The target is a hemerythrin domain-containing protein from a Leptospiraceae bacterium. The site of interest lies almost entirely on its helices and combines a nonpolar patch with many charged side chains.

Target sequence: MNAYIETLKQEHRRLFDHLRTLRETDIESLDGKKQLFEVMEHLLAHLKLEDDELYLVLRQAAAKDPEIANTLEHFAKDLLGIADEARDFFDRYRSHGNPESFHTDFDVLFEKVKNRMHKEELVLFAMYAEIKETESN

The starting design is a minibinder of 70 residues: SLEEEAKKMLEEVTKEANEAIKKEKNSAMIILLRVGLKALKSLVKTSTAKEQIQQIKDFRSSMHYLLENQ

The predicted pose of the binder on its target:
């Protein structure tokens, strides 16, 4: 059992719940603006947690293993822009976003987040755990 | 027993993944399924039966999501 990977899995479930709650919030209200900020902080902190360890370890291993490199290259377009897209979304709706477009823009971002997280759980988490197991031996 | 349940679940998800690979035309998805299945099989070897069951469930859940939403 890899404790870091289990933490990331739990964070995925908590993020999905946090994002679902935000979708139903009145983003023009004071509480809605507070929730928007809190969800943004939660999502960006999670992405940083992955960048600082999961992806660092995978990229270092990719230098020595073509299968890992090919896998990461395949993920690259889907994954690398999500933080910037999230920042743009949250900045837009924190200030001057049109409430009528909120759910459309939210659903686009949420699908990208879900797609990334399911790809991580399908492939990258087990890859990371195997790399760490090999380093211990 | 949990050990027998985990073994059966791994066999079932392996069959599901291989059948999905045969039908799949997206080379990206084929790679993800093959690499993911290989990594899952390696991970379960160092896991308890209870852990294996959860690992297989998580893999199956993500595989179904991705196949349904590509």
């Amino acid at each position: 059992m890899n404790a870091y990977i289990e933490t990331l899995k739990q964070e995925h479930r908590r993020l999905f719940d946090h994002l679902r709650t935000l979708r139903e919030t009145d983003i023009e209200s004071l509480d809605g603006k507070k929730q928007l900020f809190e969800v943004m902080e939660h999502l960006l902190a999670h992405l940083k947690l992955e960048d600082d360890e999961l992806y660092l370890v995978l990229r270092q291993a990719a230098a020595k293993d073509p299968e890992i490199a090919n896998t990461l290259e395949h993920f690259a377009k889907d994954l690398l822009g999500i933080a910037d897209e999230a920042r743009d979304f949250f900045d837009r709706y924190r200030s001057h976003g049109n409430p009528e477009s909120f759910h459309t823009d939210f659903d686009v971002l949420f699908e990208k987040v879900k797609n990334r997280m399911h790809k991580e759980e399908l492939v990258l988490f087990a890859m990371y755990a195997e790399i760490k197991e090999t380093e211990s031996n | 027993s949990l050990e027998e349940e985990a073994k059966k679940m791994l066999e079932e998800v392996t069959k599901e993944a291989n059948e999905a690979i045969k039908k799949e035309k997206n080379s990206a998805m084929i790679i993800l399924l093959r690499v993911g299945l290989k990594a899952l099989k390696s991970l379960v070897k160092t896991s308890t039966a209870k852990e294996q069951i959860q690992q297989i469930k998580d893999f199956r859940s993500s595989m179904h999501y991705l196949l349904e939403n590509q």

All structures and outcomes described here are computed with a structural model, so they are plausible predictions that no measurement has confirmed.

The binder meets the target with its second and third helices. Helix 2 sets L32, V35, A39 and L43 against a surface that includes target F75, V123, A126 and M127. Helix 3 gathers F59, S62, Y65 and L66 around target H118 and L122. Salt bridges join binder K38 to target E67 and binder D58 to target K9. Each mutant is made from the best design so far, called the parent, and is compared with it.

What does N69H do in a binder loop, where the asparagine has no lasting contact with the target? The mutant ranks about level with the parent, and the change is not kept. The histidine only grazes target E111, so this position probably lies too far out for the swap to matter.

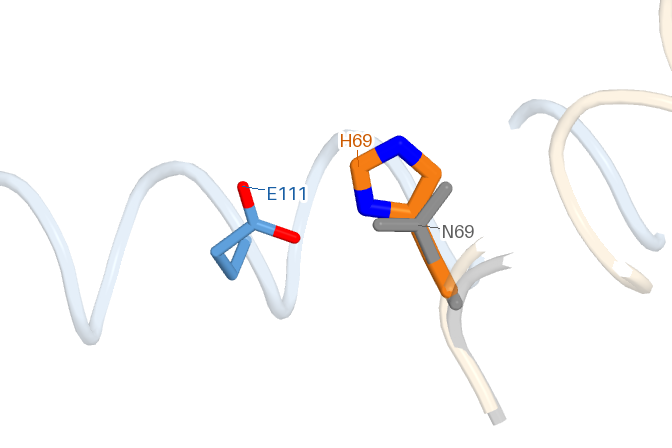
N69H beside target E111, with the old side chain in gray, the new one in orange and target residues in blue, as in all the close-ups. Here and below, any dashes link polar atoms that lie close in one sampled model; the text follows the consensus of the predictions, so the two can differ.

What follows from S62A on helix 3, where the serine hydrogen-bonds to target H118 and rests against both H118 and L122? The modelled interface improves, and this mutant becomes the parent. The alanine gives up the hydrogen bond and sits against target E121 and L122. Elsewhere, binder L43 gains contact with target A129, and binder E51 forms a hydrogen bond to the backbone of target M1. A methyl group may suit the neighborhood of a leucine better than a hydroxyl does, letting the helices settle a little differently.

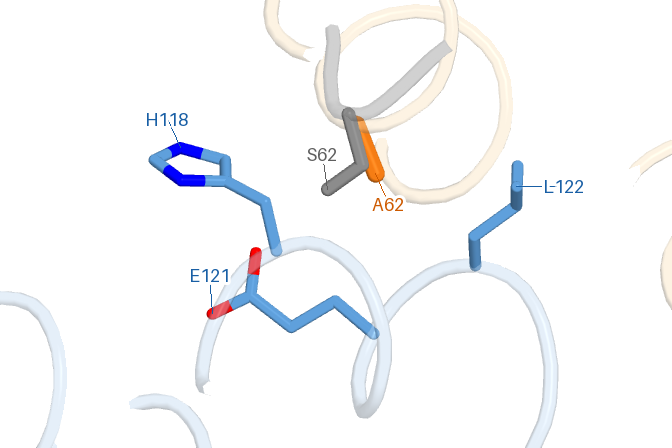
S62A with target H118, E121 and L122.

How does D58E fare, lengthening the helix 3 acid that lies against target K9 and pairs with its charge? It ranks far lower. The glutamate keeps the salt bridge but comes close to the negative charge of target E6. Binder L43 leaves target A129, while binder A28 and A62 gain contact with target H74 and H118, respectively. Repulsion may contribute, as may a shift in the binder's seating to fit the longer side chain.

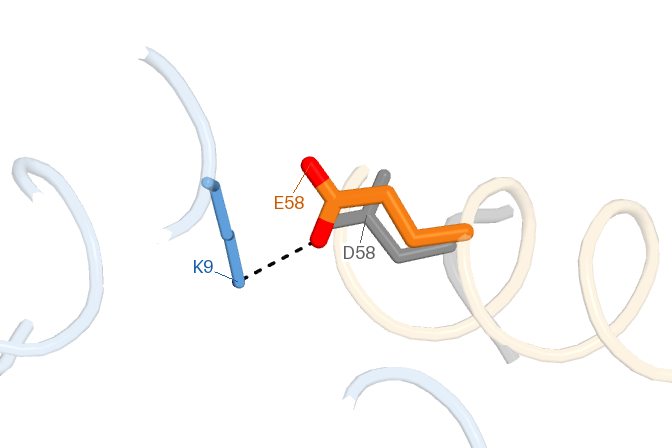
D58E with target K9.

What happens when L40F is paired with Y65K? On helix 2, L40 just brushes target A126, while on helix 3, Y65 hydrogen-bonds to target E111 and lies along K114 and H118. The pair is computed to be highly unfavorable, and the model cannot place the binder reliably. A lysine near target K114 could be repelled, and a phenylalanine could crowd helix 2, but the two effects cannot be separated.

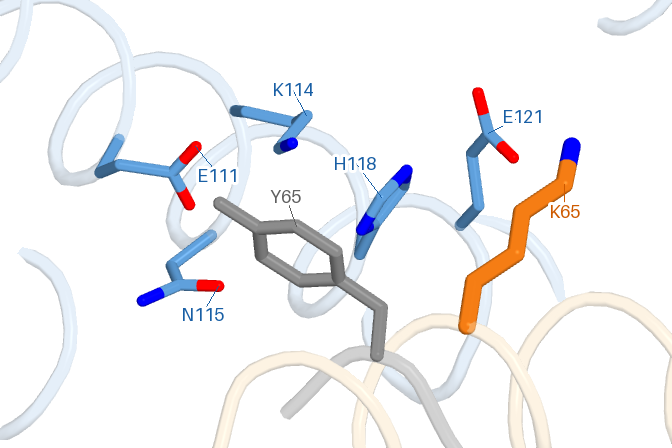
Y65K among target E111, K114, N115, H118 and E121.

What comes of I31S with G36L, both on helix 2? Binder I31 leans on target H74, and G36 lies at the fringe of target L122 and V123. The modelled interaction gets much weaker, leaving no trustworthy arrangement of the two chains. Glycine can let a helix approach its partner closely, so there may be no room for leucine, although this mutant alone cannot assign the blame.

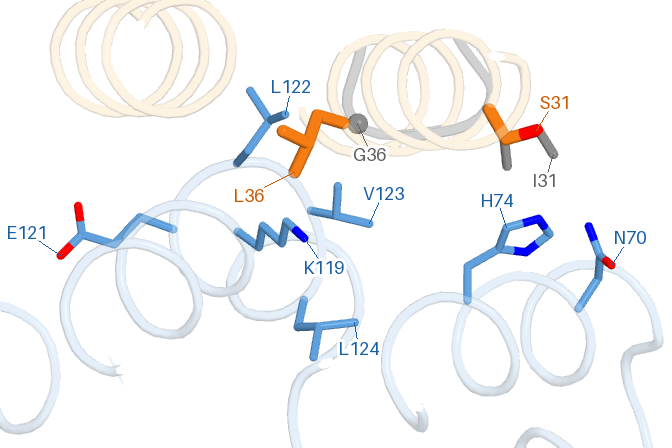
I31S and G36L laid onto the parent's pose, with target residues including H74, L122 and V123.

How does helix 3 respond to E51V and Y65G? In the parent, E51 touches target M1 and bonds to its backbone, and Y65 meets target E111, K114 and H118. This mutant is far inferior by the score, and its position on the target is uncertain. Valine has no side-chain group for hydrogen bonding, while glycine removes the aromatic ring and tends to loosen a helix. Either loss could be responsible.

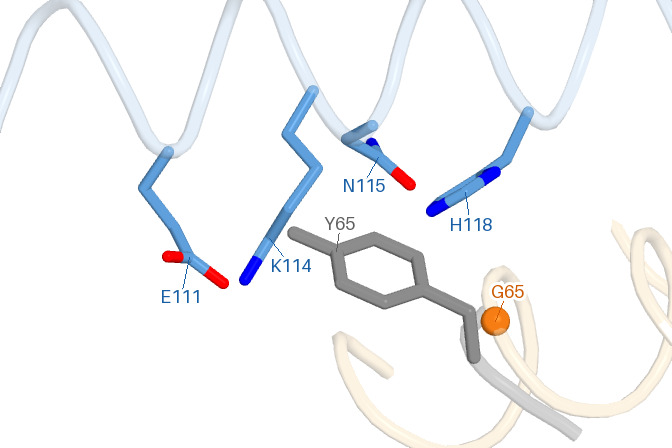
Y65G with target E111, K114, N115 and H118.

What is the effect of L32I together with K38R on helix 2? Binder L32 nestles among target F75, K119 and V123, and K38 pairs with target E67. The modelled interface deteriorates sharply. The isoleucine touches target K119, L122 and V123 but no longer F75, whereas the arginine keeps the salt bridge and also lies against E67. The lost aromatic contact is the likelier cause, since isoleucine branches nearer the backbone and fills space differently from leucine.

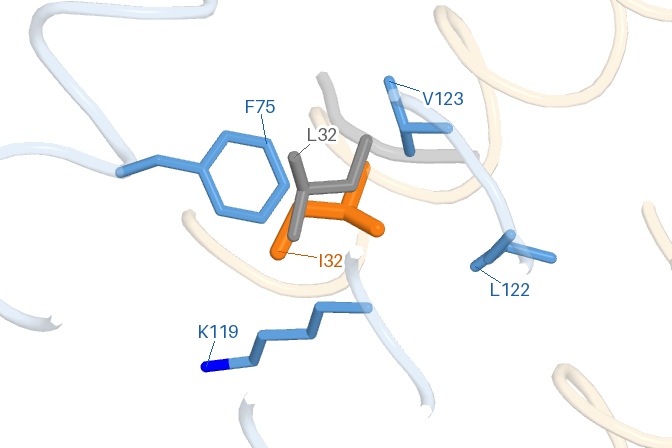
L32I with target F75, K119, L122 and V123.

Where do L43A and E51Q leave the design? L43 on helix 2 covers target A126 and A129, and E51 on helix 3 bonds to the backbone of target M1. The mutant ranks far below the parent. The new alanine makes no persistent contact, and the glutamine stays against M1 without the hydrogen bond, although binder A62 gains contact with target H118. The target's small alanines probably need a long side chain to reach them, but the missing bond may also count.

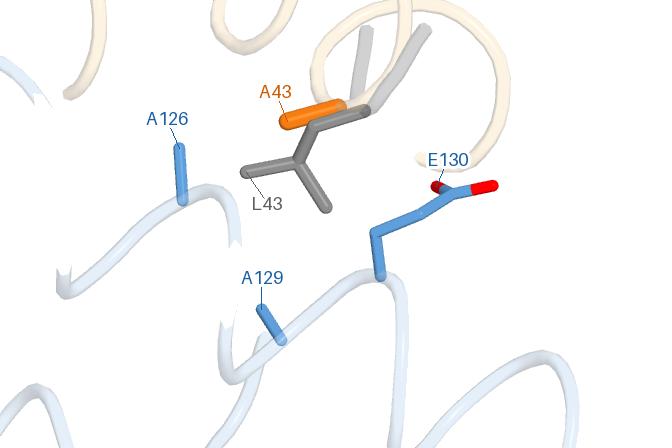
L43A with target A126, A129 and E130.

What if E51Q comes with Y65F, altering the residues that hydrogen-bond to target M1 and E111? The modelled interaction gets weaker. The phenylalanine still lies along target K114 and H118 but lacks the hydroxyl that reaches E111. The glutamine scarcely meets M1, and binder T46 loses contact with target E133. Keeping the ring may explain why the drop is smaller than in the mutants carrying Y65K or Y65G, though the accompanying changes differ.

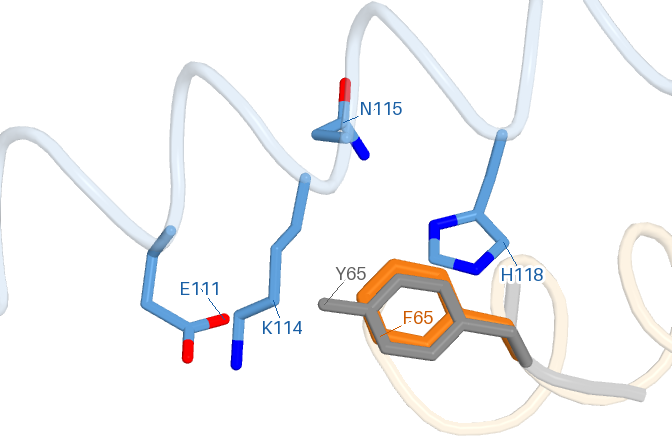
Y65F with target E111, K114, N115 and H118.

What does L66K do on helix 3, where the leucine fits against target H118, K119 and L122? The change is computed to be strongly unfavorable, and no dependable complex emerges. Because it is made alone, the loss belongs to this position. Most likely, a charge is poorly tolerated in this packed spot, especially beside the positive target K119.

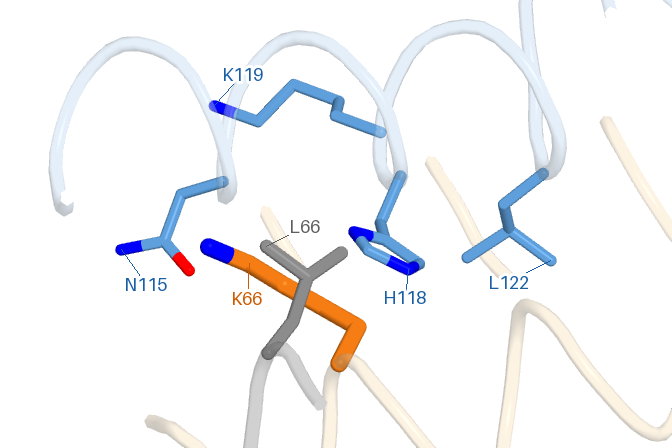
L66K with target N115, H118, K119 and L122.

How do V35I and A62L work out together? V35 on helix 2 contacts target E67, V123 and M127, and A62 on helix 3 contacts target E121 and L122. The mutant ranks much lower, with no clear placement on the target. Both changes add bulk where the chains already touch, so crowding at either position is a reasonable guess.

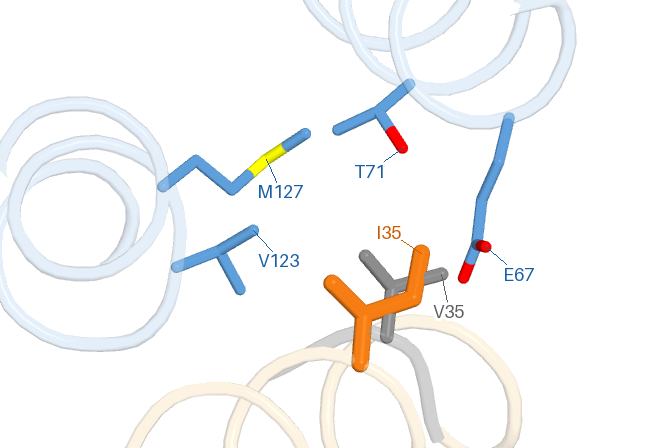
V35I with target E67, T71, V123 and M127.

What results from A28G, which removes a helix 2 methyl group that only skims target H74? The modelled interaction is essentially unchanged, and the parent stays. The glycine is just as marginal a neighbor of H74, which suggests that the methyl contributes little.

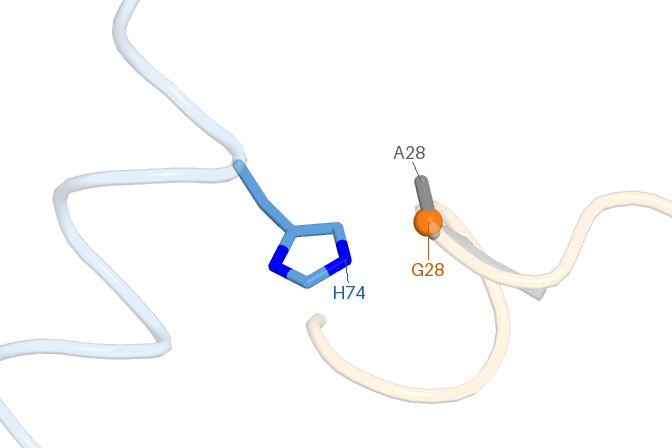
A28G with target H74.

What happens when I31S is combined with K38R? Binder I31 rests on target H74, and K38 forms a salt bridge with target E67. The modelled interaction gets stronger, and both changes join S62A in the new parent. The serine stays against H74 and adds a hydrogen bond to it, while the arginine lies along E67 and bridges to both E67 and target E130. Its broad charged tip seems well suited to spanning two acids, but neither change can be credited alone. Their earlier appearances now cast more suspicion on their partners there, G36L and L32I.

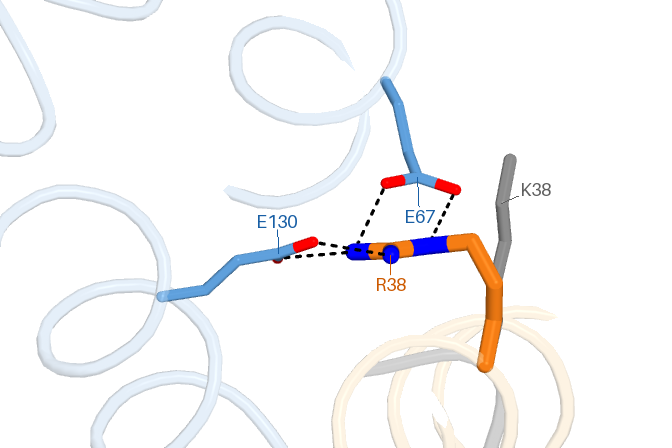
K38R with target E67 and E130.

How does this parent take D58Q and M63W on helix 3? Binder D58 lies against target K9 in a salt bridge and is now also near target E6, while M63 hardly reaches target L122. The mutant is greatly inferior by the score, and the model finds no convincing way to dock it. A neutral glutamine cannot keep the salt bridge, and tryptophan may be too large, so either could be at fault.

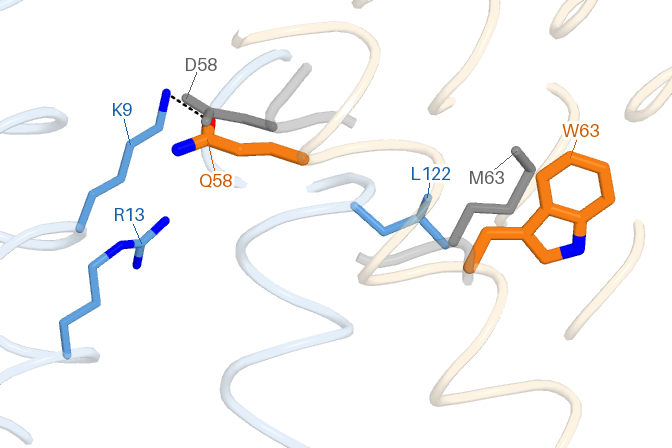
D58Q and M63W with target K9, R13 and L122.

What does A62F bring to the spot where alanine meets target E121 and L122? The modelled interaction gets far weaker, and the binder's position is too uncertain to read contacts from. Helix 3 probably passes so close to the target here that a phenyl ring cannot fit.

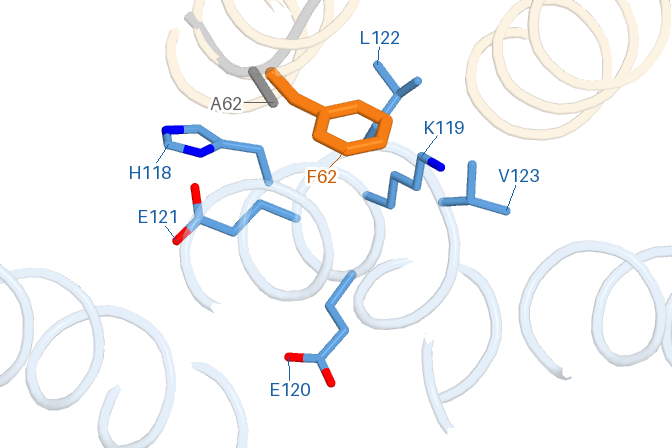
A62F laid onto the parent's pose, with target residues including H118, E121 and L122.

What about L32I with D58N? Binder L32 sits among target F75, K119 and V123, and D58 pairs with target K9 near E6. The combination is computed to be very unfavorable and yields no reliable bound structure. Both mutants containing L32I fare badly, as do both that neutralize D58. This points to leucine's shape and aspartate's charge as useful, though neither is tested in isolation.

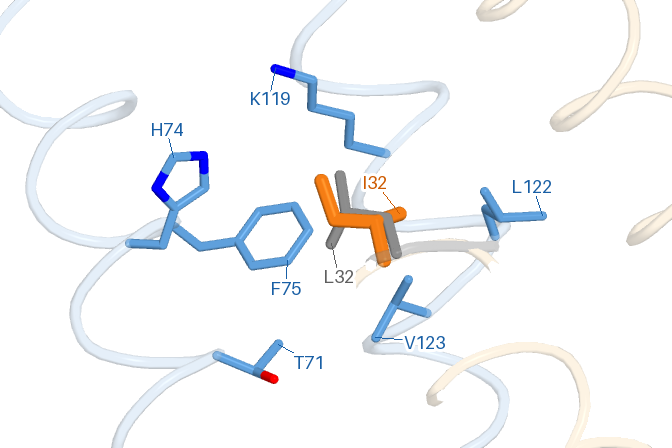
L32I with target residues including F75, K119, L122 and V123.

How does A62N compare, placing a polar amide where alanine touches target E121 and L122? The modelled interface deteriorates greatly. The asparagine keeps both contacts and even hydrogen-bonds to target H118 and E121. On helix 2, however, S31 loses its bond to target H74 and R38 its bridge to target E130; binder D58 also moves away from target E6. The larger residue seems to shift the binder, so that local hydrogen bonds come at the expense of contacts elsewhere.

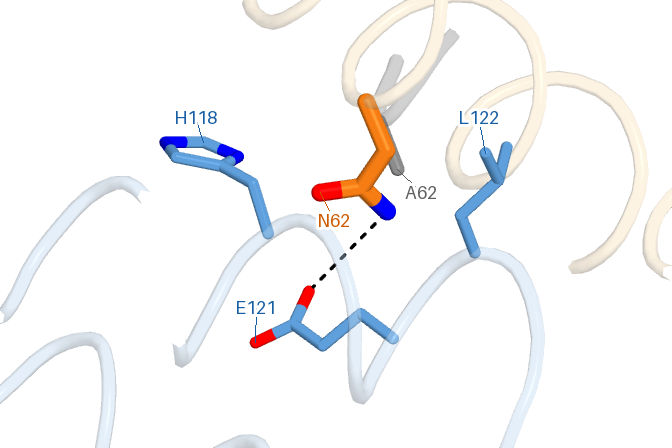
A62N with target H118, E121 and L122.

What is the result of A62Y, which offers target E121 and L122 a hydroxyl-bearing ring in place of a methyl? The mutant ranks far lower and has no well-defined position on the target. Together with the phenylalanine and asparagine mutants, this suggests that size is the main limit here, whatever the polarity.

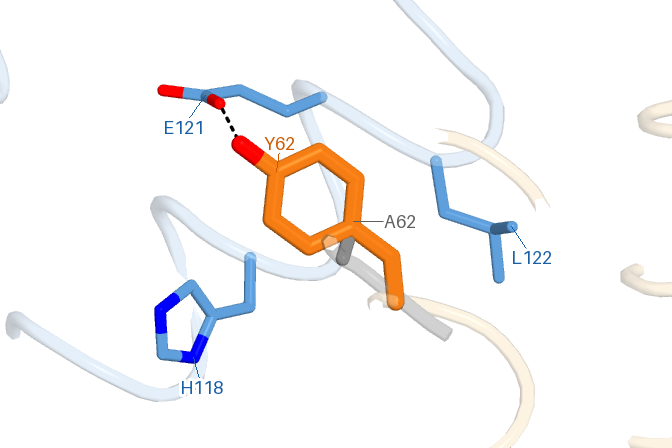
A62Y with target H118, E121 and L122.

What does M63W do alone, given that the methionine makes only glancing contact with target L122? By the score, it is far inferior to the parent. The tryptophan gains no firmer hold on L122, while binder R38 loses its bridge to target E130, and binder D58 no longer lies against target K9 or near E6. The local contact does not explain the drop; the bulky ring may disturb how the binder's helices sit together.

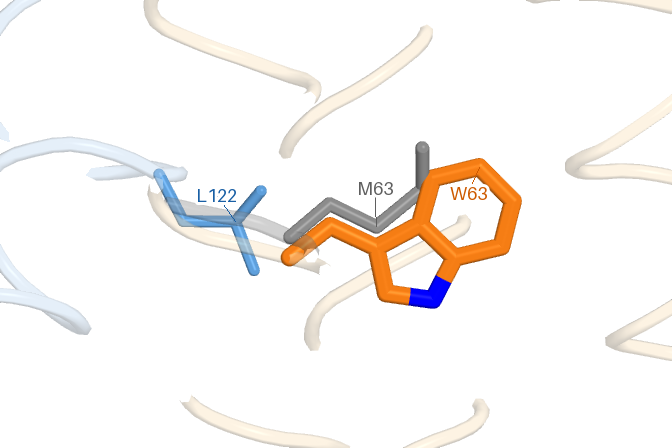
M63W with target L122.

The best design overall carries I31S, K38R and S62A, ranks far higher than the start, and has a confidently predicted interface. Its sequence is: SLEEEAKKMLEEVTKEANEAIKKEKNSAMISLLRVGLRALKSLVKTSTAKEQIQQIKDFRSAMHYLLENQ

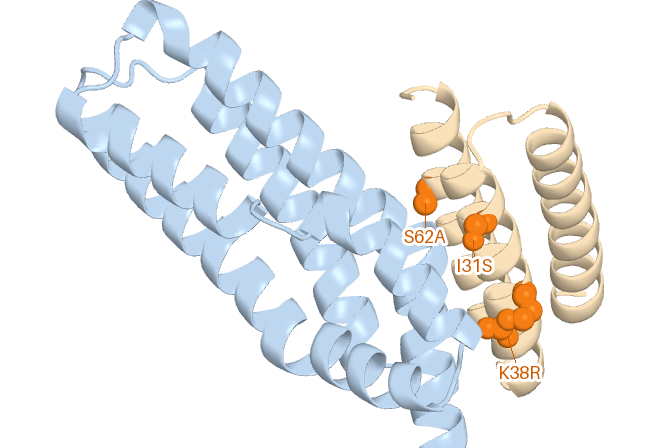
The whole final complex, with the target in pale blue, the binder in pale orange and the side chains that differ from the start as orange spheres.

Against this target, the predictions favor two helices that cover the nonpolar patch with closely fitting side chains. Binder L32 reaches target F75 and V123, V35 meets V123 and M127, and L43 spans A126 and A129, while binder L33, F59 and L66 surround target L122. Leucine is clearly preferred to lysine at binder position 66. Paired changes suggest, less firmly, keeping leucine at 32 and 43, glycine at 36, and tyrosine at 65 against target H118. Position 62 calls for a very small nonpolar side chain, with alanine the best of those tried.

Around this core, the predictions favor polar partners of matching charge and reach. Serine at binder position 31 bonds to target H74, in combination with arginine at 38 between target E67 and E130. Aspartate at 58 pairs with target K9, and glutamate at 51 probably helps through the backbone of target M1. They argue against larger residues at binder position 62, tryptophan at 63, a longer acid at 58 and a positive charge at 66, and against gaining a local hydrogen bond at the cost of contacts on the other helix.